The target is a non-specific protein-tyrosine kinase from the Terrabacteria group, possibly a single domain of it: MAKSSLITLNDPRSSASEAYRSLRTNLVFSSLENTLHTVLVTSPAPGEGKSTALANLAVTMAQSGKRTLIVDTDLRRPTQHEIWGIPQEPGLTNMIVGDVTNPPIIATEVESLSVLPTGARPPNPADLLGSARMAGLIETIKAQADFVLFDAPPIIAVTDAALLAAHLDGVLLVLRAGSTRREHAAQAKEQLDRLNIRIIGSVLLNAQVEAGMGSYYTESGQ

The starting binder is a 65-residue miniprotein: MDQLIIFVIPDDPDDDDAATIVLRRDDDGRMRVYRVDRDGVQTEVELRDDDLGLLPIIYDDDDDR

Structure prediction before any mutation:
């Protein structure tokens, strides 16, 4: 079910799957002084494909032999439980409010890959994500895996993503050609810069490689 | 860090046009764009697609000249 909808599982030899593996490798190298441990994945606006891109990246990280955890922090429009075919509750909100004794992390069908779903939708998502309790729980969550990917709500709509990003190693910004407005991309960049939060990489979905980029597919001499 | 790495992924599974793009500022301060092949070789390219025009925005490149 979930694995058949993810390109990295459905067609692991595709160029898209190779691009996600390259993304994994380059994210690690771009974190020059420290091992990359936590990444916040967001987009400028809703509907840009960030949750699926995150899931595909996570598959490639787990397949490299590292324990990988997806944390769904998009409390407003949670999707990871749908992608992986798992229950939404219990999850992150249960940890924040103290309803559980152990992190309610669910193993997926992909070895070394697990998911912490959102839990029940709270009336006050930003207040929960910005709370001192959440800040303390981030250390507990980080200890669960070698790579932790946080699925965050869009950056320009709410403060949730920025509140989380301040505690994490970097931001992966997902864009969609034909959908992401240039104004929204600029606003997202400005907000992250204002908080001194670095974009460590980006994914541009639904784009065509131009014919003038033939050197990529042609290894001929000059 | 003067480098931004972008992964271009088509929605069509039959489209073999996925690419890795690196934006980097060279020694004279100009933004340069490279495509990375499967061997890791970087070849300078030009951005000619309006869809790719989002990339300079997130790199904070001001092409106002």
């Amino acid at each position: 079910m979930a694995k058949s909808s993810l390109i990295t599982l459905n067609d692991p030899r595709s160029s898209a799957s190779e691009a996600y593996r390259s993304l994994r490798t380059n994210l690690v190298f771009s974190s020059l002084e420290n091992t990359l441990h936590t990444v916040l994945v967001t987009s400028p606006a809703p509907g840009e494909g960030k949750s699926t891109a995150l899931a595909n990246l996570a598959v490639t990280m787990a397949q490299s032999g590292k324990r990988t955890l997806i944390v769904d922090t998009d409390l407003r429009r949670p999707t990871q439980h749908e992608i992986w075919g798992i229950p939404q509750e219990p999850g992150l909100t249960n940890m924040i409010v103290g309803d559980v004794t152990n992190p309610p992390i669910i193993a997926t069908e992909v070895e070394s890959l697990s998911v912490l779903p959102t839990g029940a939708r709270p009336p006050n998502p930003a207040d929960l994500l910005g709370s001192a309790r959440m800040a303390g729980l981030i250390e507990t969550i980080k200890a669960q895996a070698d790579f932790v990917l946080f699925d965050a709500p869009p950056i320009i709509a709410v403060t949730d993503a920025a509140l989380l990003a301040a505690h994490l190693d970097g931001v992966l910004l997902v864009l969609r050609a034909g959908s992401t407005r240039r104004e929204h991309a600029a606003q997202a960049k400005e907000q992250l810069d204002r908080l001194n939060i670095r974009i460590i990489g980006s994914v541009l979905l639904n784009a065509q490689v131009e014919a003038g980029m033939g050197s990529y597919y042609t290894e001929s001499g000059q | 860090m003067d480098q931004l790495i972008i992964f271009v992924i088509p929605d069509d599974p039959d489209d073999d046009d996925a690419a890795t793009i690196v934006l980097r500022r060279d020694d004279d301060g100009r933004m340069r764009v490279y495509r990375v092949d499967r061997d890791g070789v970087q070849t300078e390219v030009e951005l000619r697609d309006d869809d790719l025009g989002l990339l300079p925005i997130i790199y904070d490149d001001d092409d106002d000249r």

The binder's first strand pairs with the target's strand at Ser202 and Leu204, pointing side chains toward a target helix that carries Ala19, Ser22, Leu23 and Asn26. The binder's helix covers a second patch, around the target's Leu173, Leu175 and Arg182. All structures and binding effects here are inferred by computation, not observed. Each candidate is built on the best design so far, called the template. Replaced residues belong to the binder, and the residues they touch belong to the target.

We begin with glycine 53 to tyrosine. This glycine, in the binder's helix, makes a backbone hydrogen bond to Arg182. For this variant, the predicted strength of binding shrinks. No reliable bound arrangement emerges, perhaps because a backbone so close to the target leaves little room for a ring.

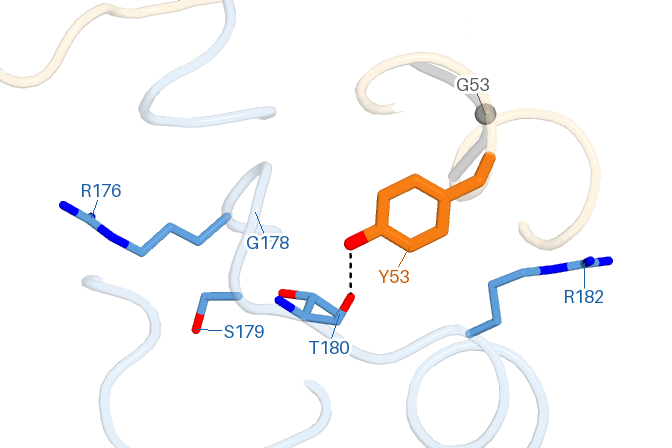
Glycine 53 to tyrosine near the target's Thr180 and Arg182, with the old residue in gray, the new in orange and the target's residues in blue. Here and below, any dashes link polar atoms that lie close in one sampled model; the description keeps to bonds found in a majority of the models.

The next candidate combines isoleucine 9 to tryptophan with leucine 52 to phenylalanine. Ile9, on the first strand, rests against Ala16, Ala19, Tyr20 and Val203, while the helical Leu52 only grazes Leu204 and Met213. If both are introduced, binding is expected to weaken. The placement is again uncertain. Tryptophan may overfill the space around Ile9, but either replacement could be responsible.

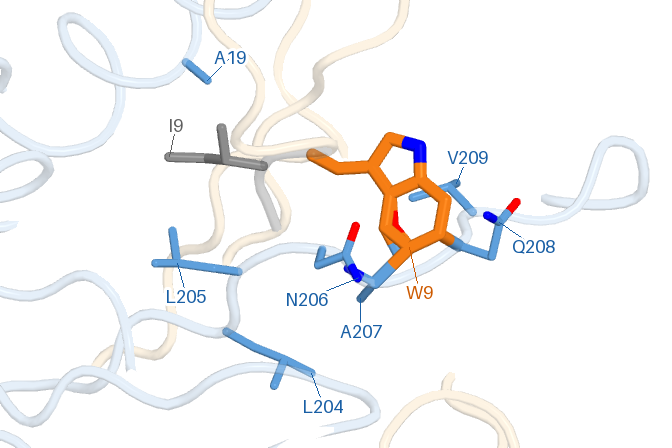
Isoleucine 9 to tryptophan, with the target's Ala19 and Leu204 through Val209.

Now consider phenylalanine 7 to tryptophan. Phe7 lies against Ser22, Leu23 and Asn26, and its backbone pairs with Ser202 and Leu204. This variant is predicted to be a far better binder, and it becomes the template. Trp7 keeps the same partners, so contacts alone do not explain the gain. Its broader ring plausibly fills the space beside the target helix more completely.

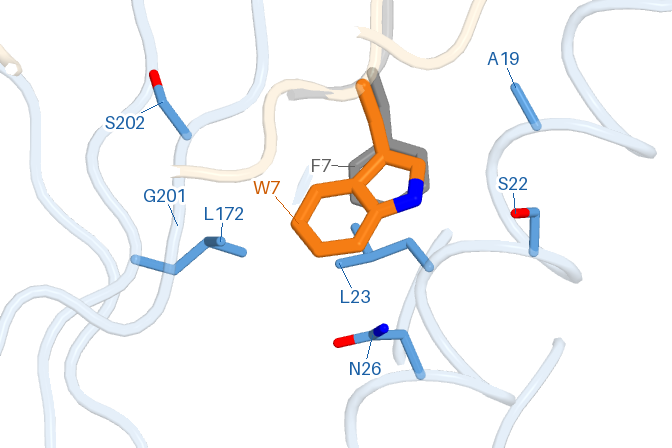
Phenylalanine 7 to tryptophan, with the target's Ser22, Leu23, Asn26 and Ser202.

Two loop replacements follow, aspartate 17 to glycine and arginine 48 to lysine. Asp17 touches Val209 and hydrogen-bonds to its backbone, but sits near the like-charged Glu210. Arg48 lies along Gly212 and Met213. Against the template, the predicted advantage goes to the candidate, and both replacements are carried forward. Gly17 bonds backbone to backbone with Val209, Lys48 has no lasting contact, and the binder's Val8 moves from Leu204 to Ala207 and Gln208. Relief of charge repulsion may help, though neither replacement is tested alone.

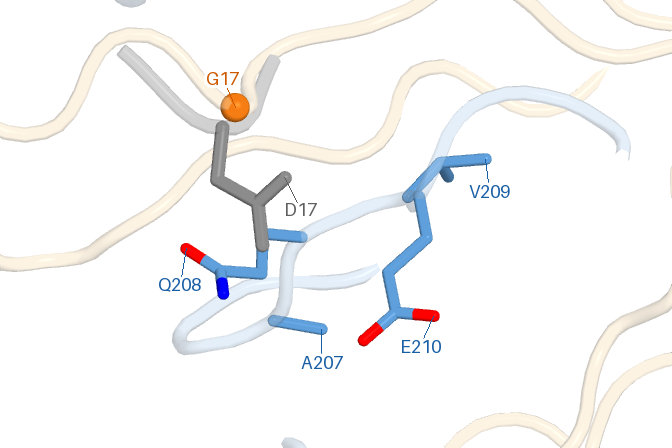
Aspartate 17 to glycine, with the target's Ala207 through Glu210.

Another loop pair is arginine 38 to lysine and valine 45 to methionine. Arg38 by now only brushes Glu18, and Val45 has no regular partner. Here the computed strength of binding grows, and the pair joins the template. Lys38 stays clear of the target, Met45 just reaches Val209, and the binder's Gly53 shows its bond to Arg182. Such modest changes leave the reason unclear.

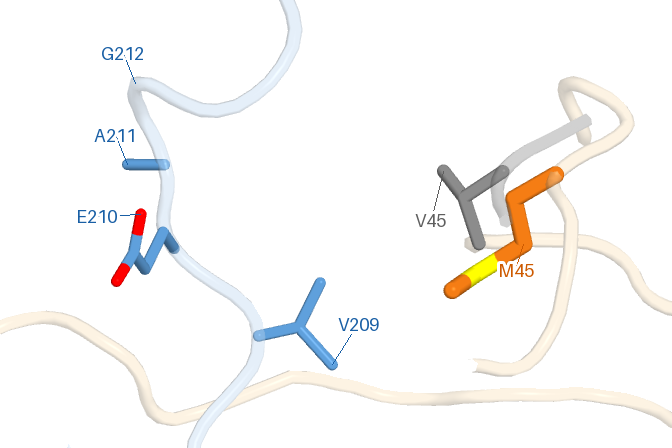
Valine 45 to methionine, with the target's Val209 through Gly212.

Next come aspartate 15 to leucine and methionine 45 to valine. Asp15, in a loop, leans on Gln208 and makes a backbone hydrogen bond to Ser15, while Met45 grazes Val209. With these introduced, binding is expected to weaken greatly. Leu15 keeps the backbone bond but leaves Gln208, and Val45 only skims Ala211. The binder's Trp7 also loses a hydrogen bond to Ser22 present in the template. This candidate cannot apportion the blame.

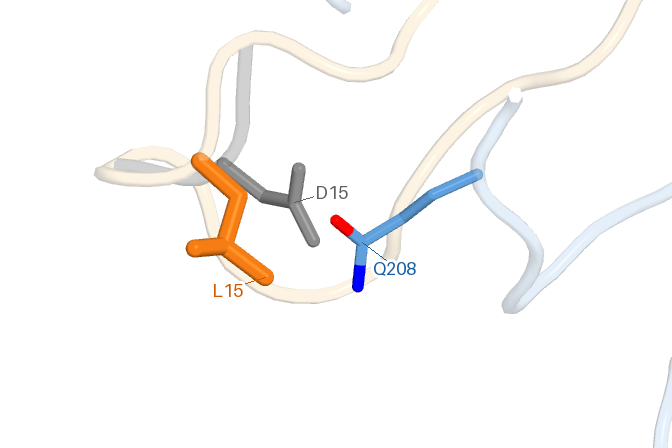
Aspartate 15 to leucine, with the target's Gln208.

Aspartate 15 to leucine is then paired with glutamate 46 to arginine, at a loop position with no stable target contact. The variant is modelled as a worse binder than the template. The binder shifts, leaving Leu15 faintly touching Asn206 and Arg46 without a partner. The binder's Ile5 loses its backbone pairing with Ser202, and its Asp2 nears the target's Asp193. Poorer strand pairing and like charges may both contribute.

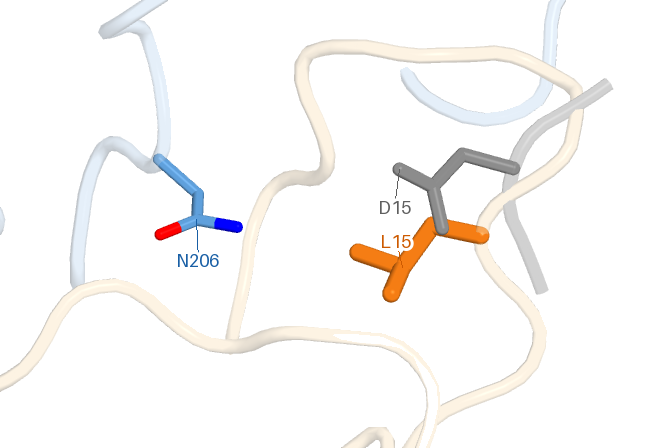
Aspartate 15 to leucine near the target's Asn206, with the old binder laid onto the new pose.

A further candidate joins aspartate 15 to leucine with leucine 52 to phenylalanine. Leu52 currently makes glancing contact with Leu204 and Val209. In predicted binding, the template holds a large advantage. Phe52 settles against both residues, but Leu15 scarcely reaches Ser15 or Gln208, and the bond from the binder's Trp7 to Ser22 disappears. Added hydrophobic contact at one spot need not improve the whole interface.

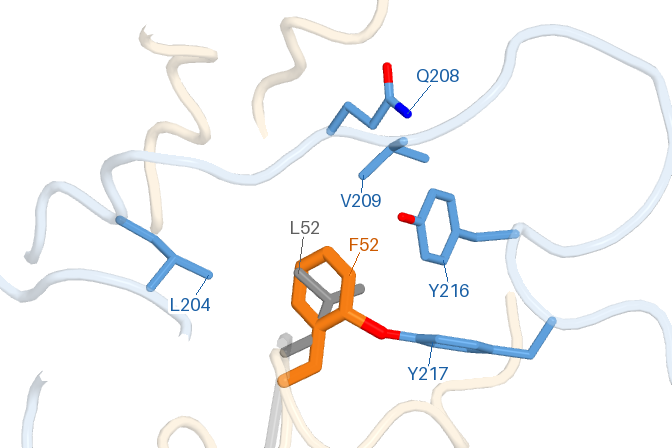
Leucine 52 to phenylalanine, with the target's Leu204, Gln208, Val209, Tyr216 and Tyr217.

Now aspartate 15 to leucine is made alone, at the residue touching Ser15 and Gln208. The predicted strength of binding shrinks. The backbone bond survives, but the Gln208 contact does not, suggesting that a small polar side chain suits this polar neighborhood. The loss is milder than with Val45 or Phe52 alongside, so each probably added a cost.

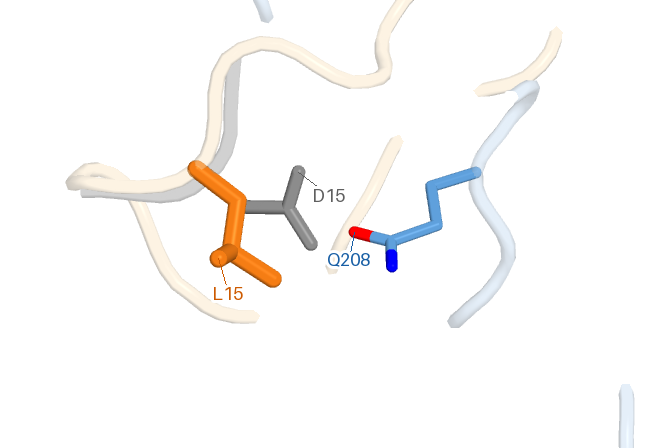
Aspartate 15 to leucine on its own, with the target's Gln208.

Proline 10 to asparagine comes next, together with leucine 52 to phenylalanine. Pro10, just past the first strand, lightly touches Ala16 and Asn206 through Gln208, and Leu52 grazes Leu204 and Val209. If both are introduced, binding is expected to weaken sharply. Asn10 hydrogen-bonds to the backbone of Asn206 and Ala207, and Phe52 rests on Leu204 and Ala207. However, the binder's Asp11 loses its salt bridge to Arg176, which may outweigh these additions.

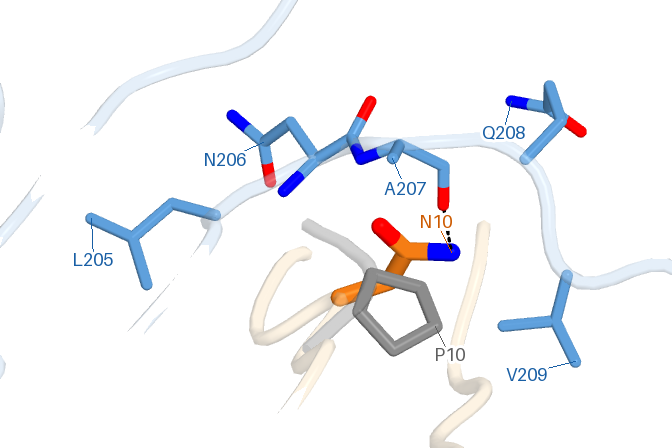
Proline 10 to asparagine, with the target's Leu205 through Val209.

Methionine 45 to valine, by itself, restores the starting residue where methionine brushes Val209. This variant is predicted to bind less well than the template. Val45 makes no lasting contact, and the binder's Ile58 trades Leu175 for Ala185 and Lys189. Methionine therefore appears to contribute, perhaps through its longer reach, although its direct contact is faint.

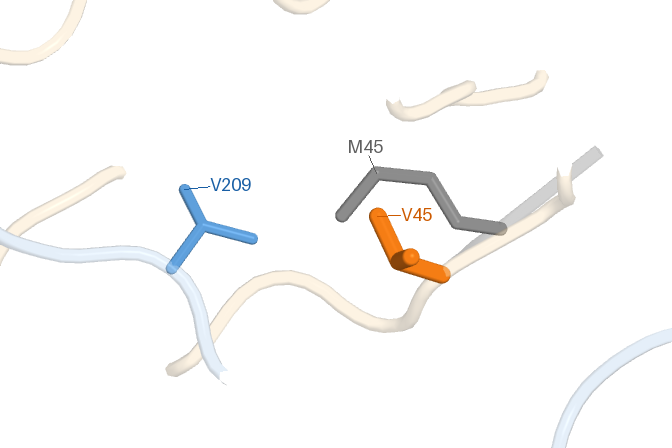
Methionine 45 to valine, with the target's Val209.

Proline 10 to asparagine is also tried singly, at the residue skimming Ala16 and Asn206 through Gln208. The predicted advantage lies heavily with the template. Asn10 forms the same hydrogen bonds as before, while the binder's Asp11 lets go of both Arg176 and Asn206. This replacement is thus enough for a large loss. Proline's rigid ring probably shapes the loop so that Asp11 meets its partners.

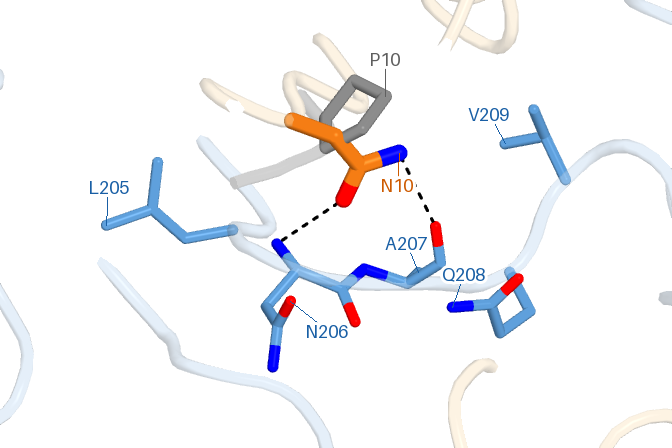
Proline 10 to asparagine on its own, with the target's Leu205 through Val209.

In the binder's helix, isoleucine 58 to methionine alters a residue nestled against Leu173 and Leu175. The computed strength of binding falls. Met58 touches the same leucines, so the contacts give no clear explanation. A branched, less flexible side chain may fit this hydrophobic patch at a lower cost in lost motion.

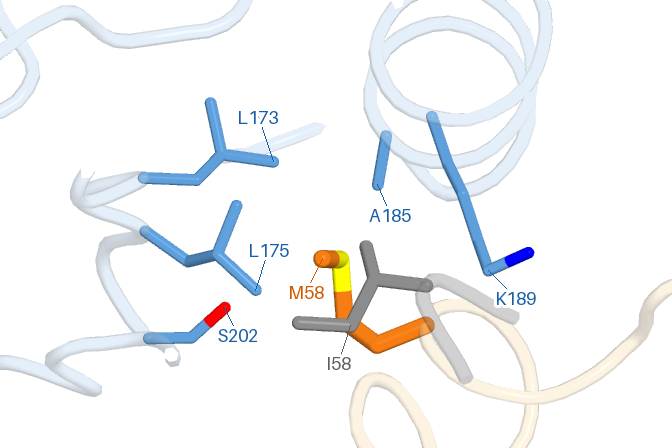
Isoleucine 58 to methionine, with the target's Leu173, Leu175, Ala185 and Lys189.

The following candidate takes valine 8 to serine and leucine 54 to threonine. Val8, on the first strand, lies against Ala207, Gln208 and Val209, and the helical Leu54 against Leu175, Thr180 and Arg182. With these in place, binding is expected to weaken greatly. The binder shifts, Ser8 retains only faint contacts, and Thr54 has no steady partner. Losing nonpolar surface at both patches is a likely cause, with the shares unknown.

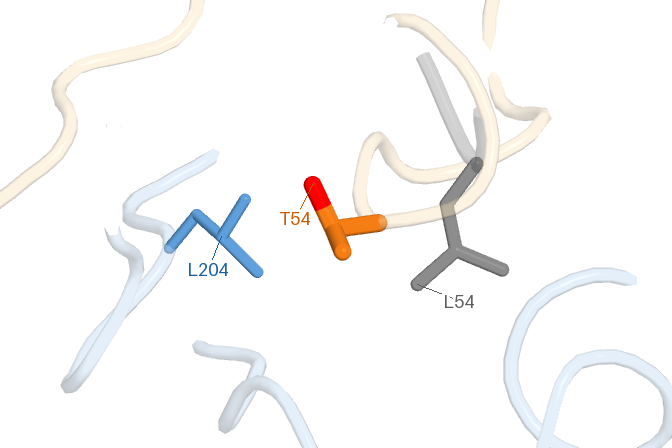
Leucine 54 to threonine near the target's Leu204, with the old binder laid onto the new pose.

Aspartate 11 to leucine is combined with methionine 45 to valine. The binder's Asp11 forms the salt bridge to Arg176 and touches Asn206, while Met45 grazes Val209. The variant is modelled as a poorer binder than the template. Leu11 lies on Leu205 and Asn206 but cannot pair with arginine's charge, and Val45 has no regular contact. Since Val45 is unfavorable alone, the cost of losing the bridge remains uncertain.

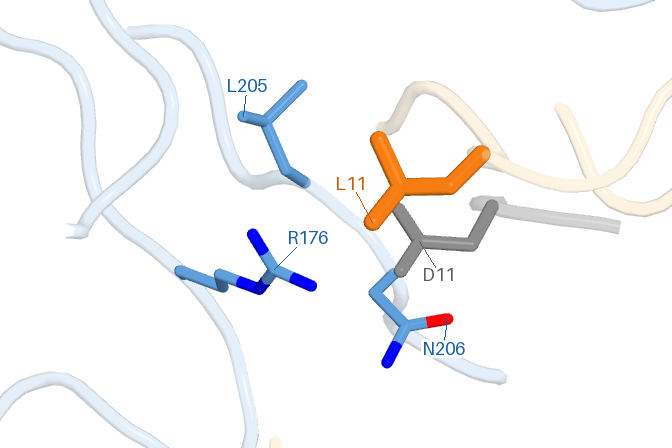
Aspartate 11 to leucine, with the target's Arg176, Leu205 and Asn206.

Then come alanine 19 to valine and leucine 54 to isoleucine. The binder's Ala19, on its second strand, touches Val209, and Leu54 meets Leu175, Thr180 and Arg182. In predicted binding, the advantage goes to the template. Val19 keeps its partner, while Ile54 exchanges Arg182 for Ala185, and the binder's Ile58 slips off Leu175. Branching nearer the backbone may disturb how the helix sits, though Val19 could also matter.

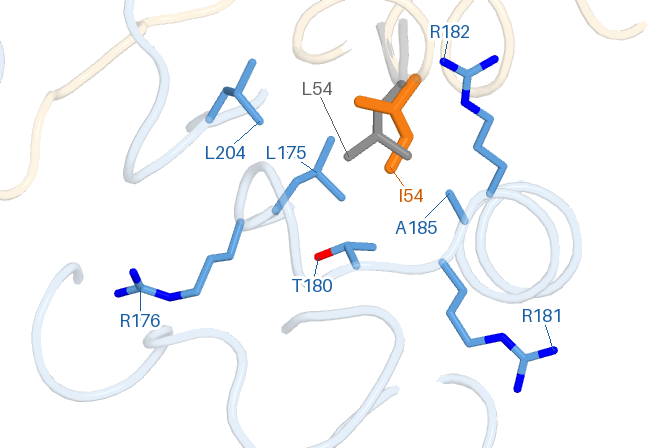
Leucine 54 to isoleucine, with the target's Leu175, Thr180, Arg182 and Ala185.

Consider also tryptophan 7 to leucine with alanine 18 to methionine. Trp7 contacts Ser22, Leu23 and Asn26 and hydrogen-bonds to Ser22, while Ala18, in a loop, rests on Ser15. The predicted strength of binding shrinks greatly. Leu7 keeps the strand pairing and Leu23, but leaves Ser22 and Asn26 for Ala19, Tyr20 and Val203. Met18 extends to the target's Ala19, which the binder's Ile9 no longer touches. Losing the large ring fits the earlier gain from tryptophan, though Met18 may share the blame.

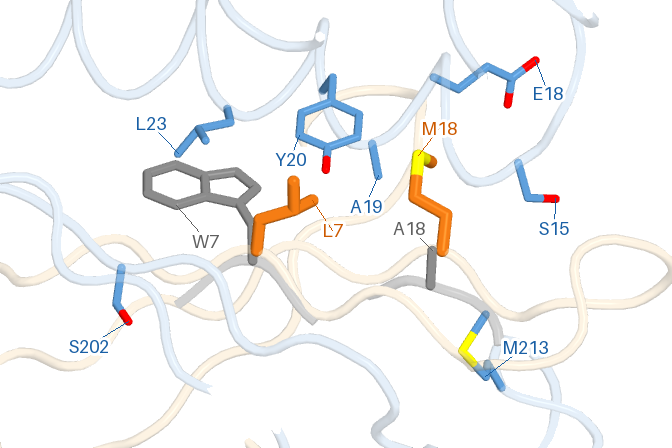
Tryptophan 7 to leucine and alanine 18 to methionine, with the target's Ser15, Ala19, Tyr20 and Leu23.

The best design overall carries Trp7, Gly17, Lys38, Met45 and Lys48. It is predicted to bind far better than the starting binder, with a confidently modelled interface: MDQLIIWVIPDDPDDDGAATIVLRRDDDGRMRVYRVDKDGVQTEMELKDDDLGLLPIIYDDDDDR

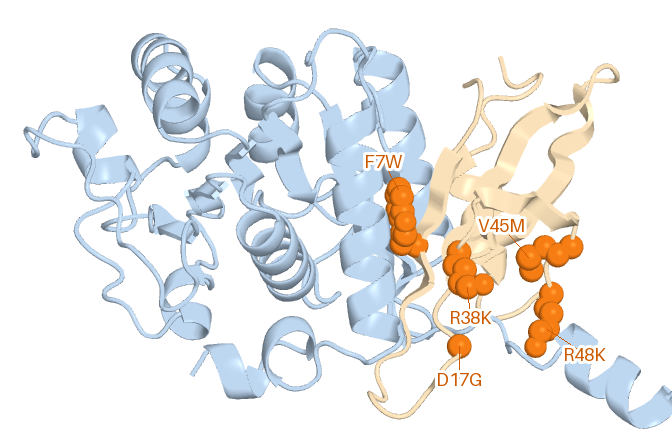
The whole final complex, with the target in pale blue, the binder in pale orange and the side chains that differ from the start as orange spheres.

For this target, the predictions favor a binder strand that pairs with Ser202, Leu204 and Asn206. The clearest preference is at binder position 7, for a large aromatic ring against the target's Ser22, Leu23 and Asn26, with tryptophan ahead of phenylalanine. The binder's Val8 and Ile9 supply compact hydrophobic contacts beside it. In the binder's helix, the favored set is Gly53 next to the target's Arg182, with Leu54 and Ile58 covering the patch around Leu175.

In the binder's loops, the predictions favor rigid Pro10, acidic Asp11 facing the target's Arg176, polar Asp15 beside its Gln208, and Met45 near its Val209. Gly17 also fits there, with evidence only from a paired replacement. They disfavor bulk at binder position 53, leucine at 15 and asparagine at 10 and, less certainly, aromatic rings at 9 and 52 or small polar residues at 8 and 54. A new contact is worth little in these models when it displaces the strand pairing, salt bridge or packing already in place.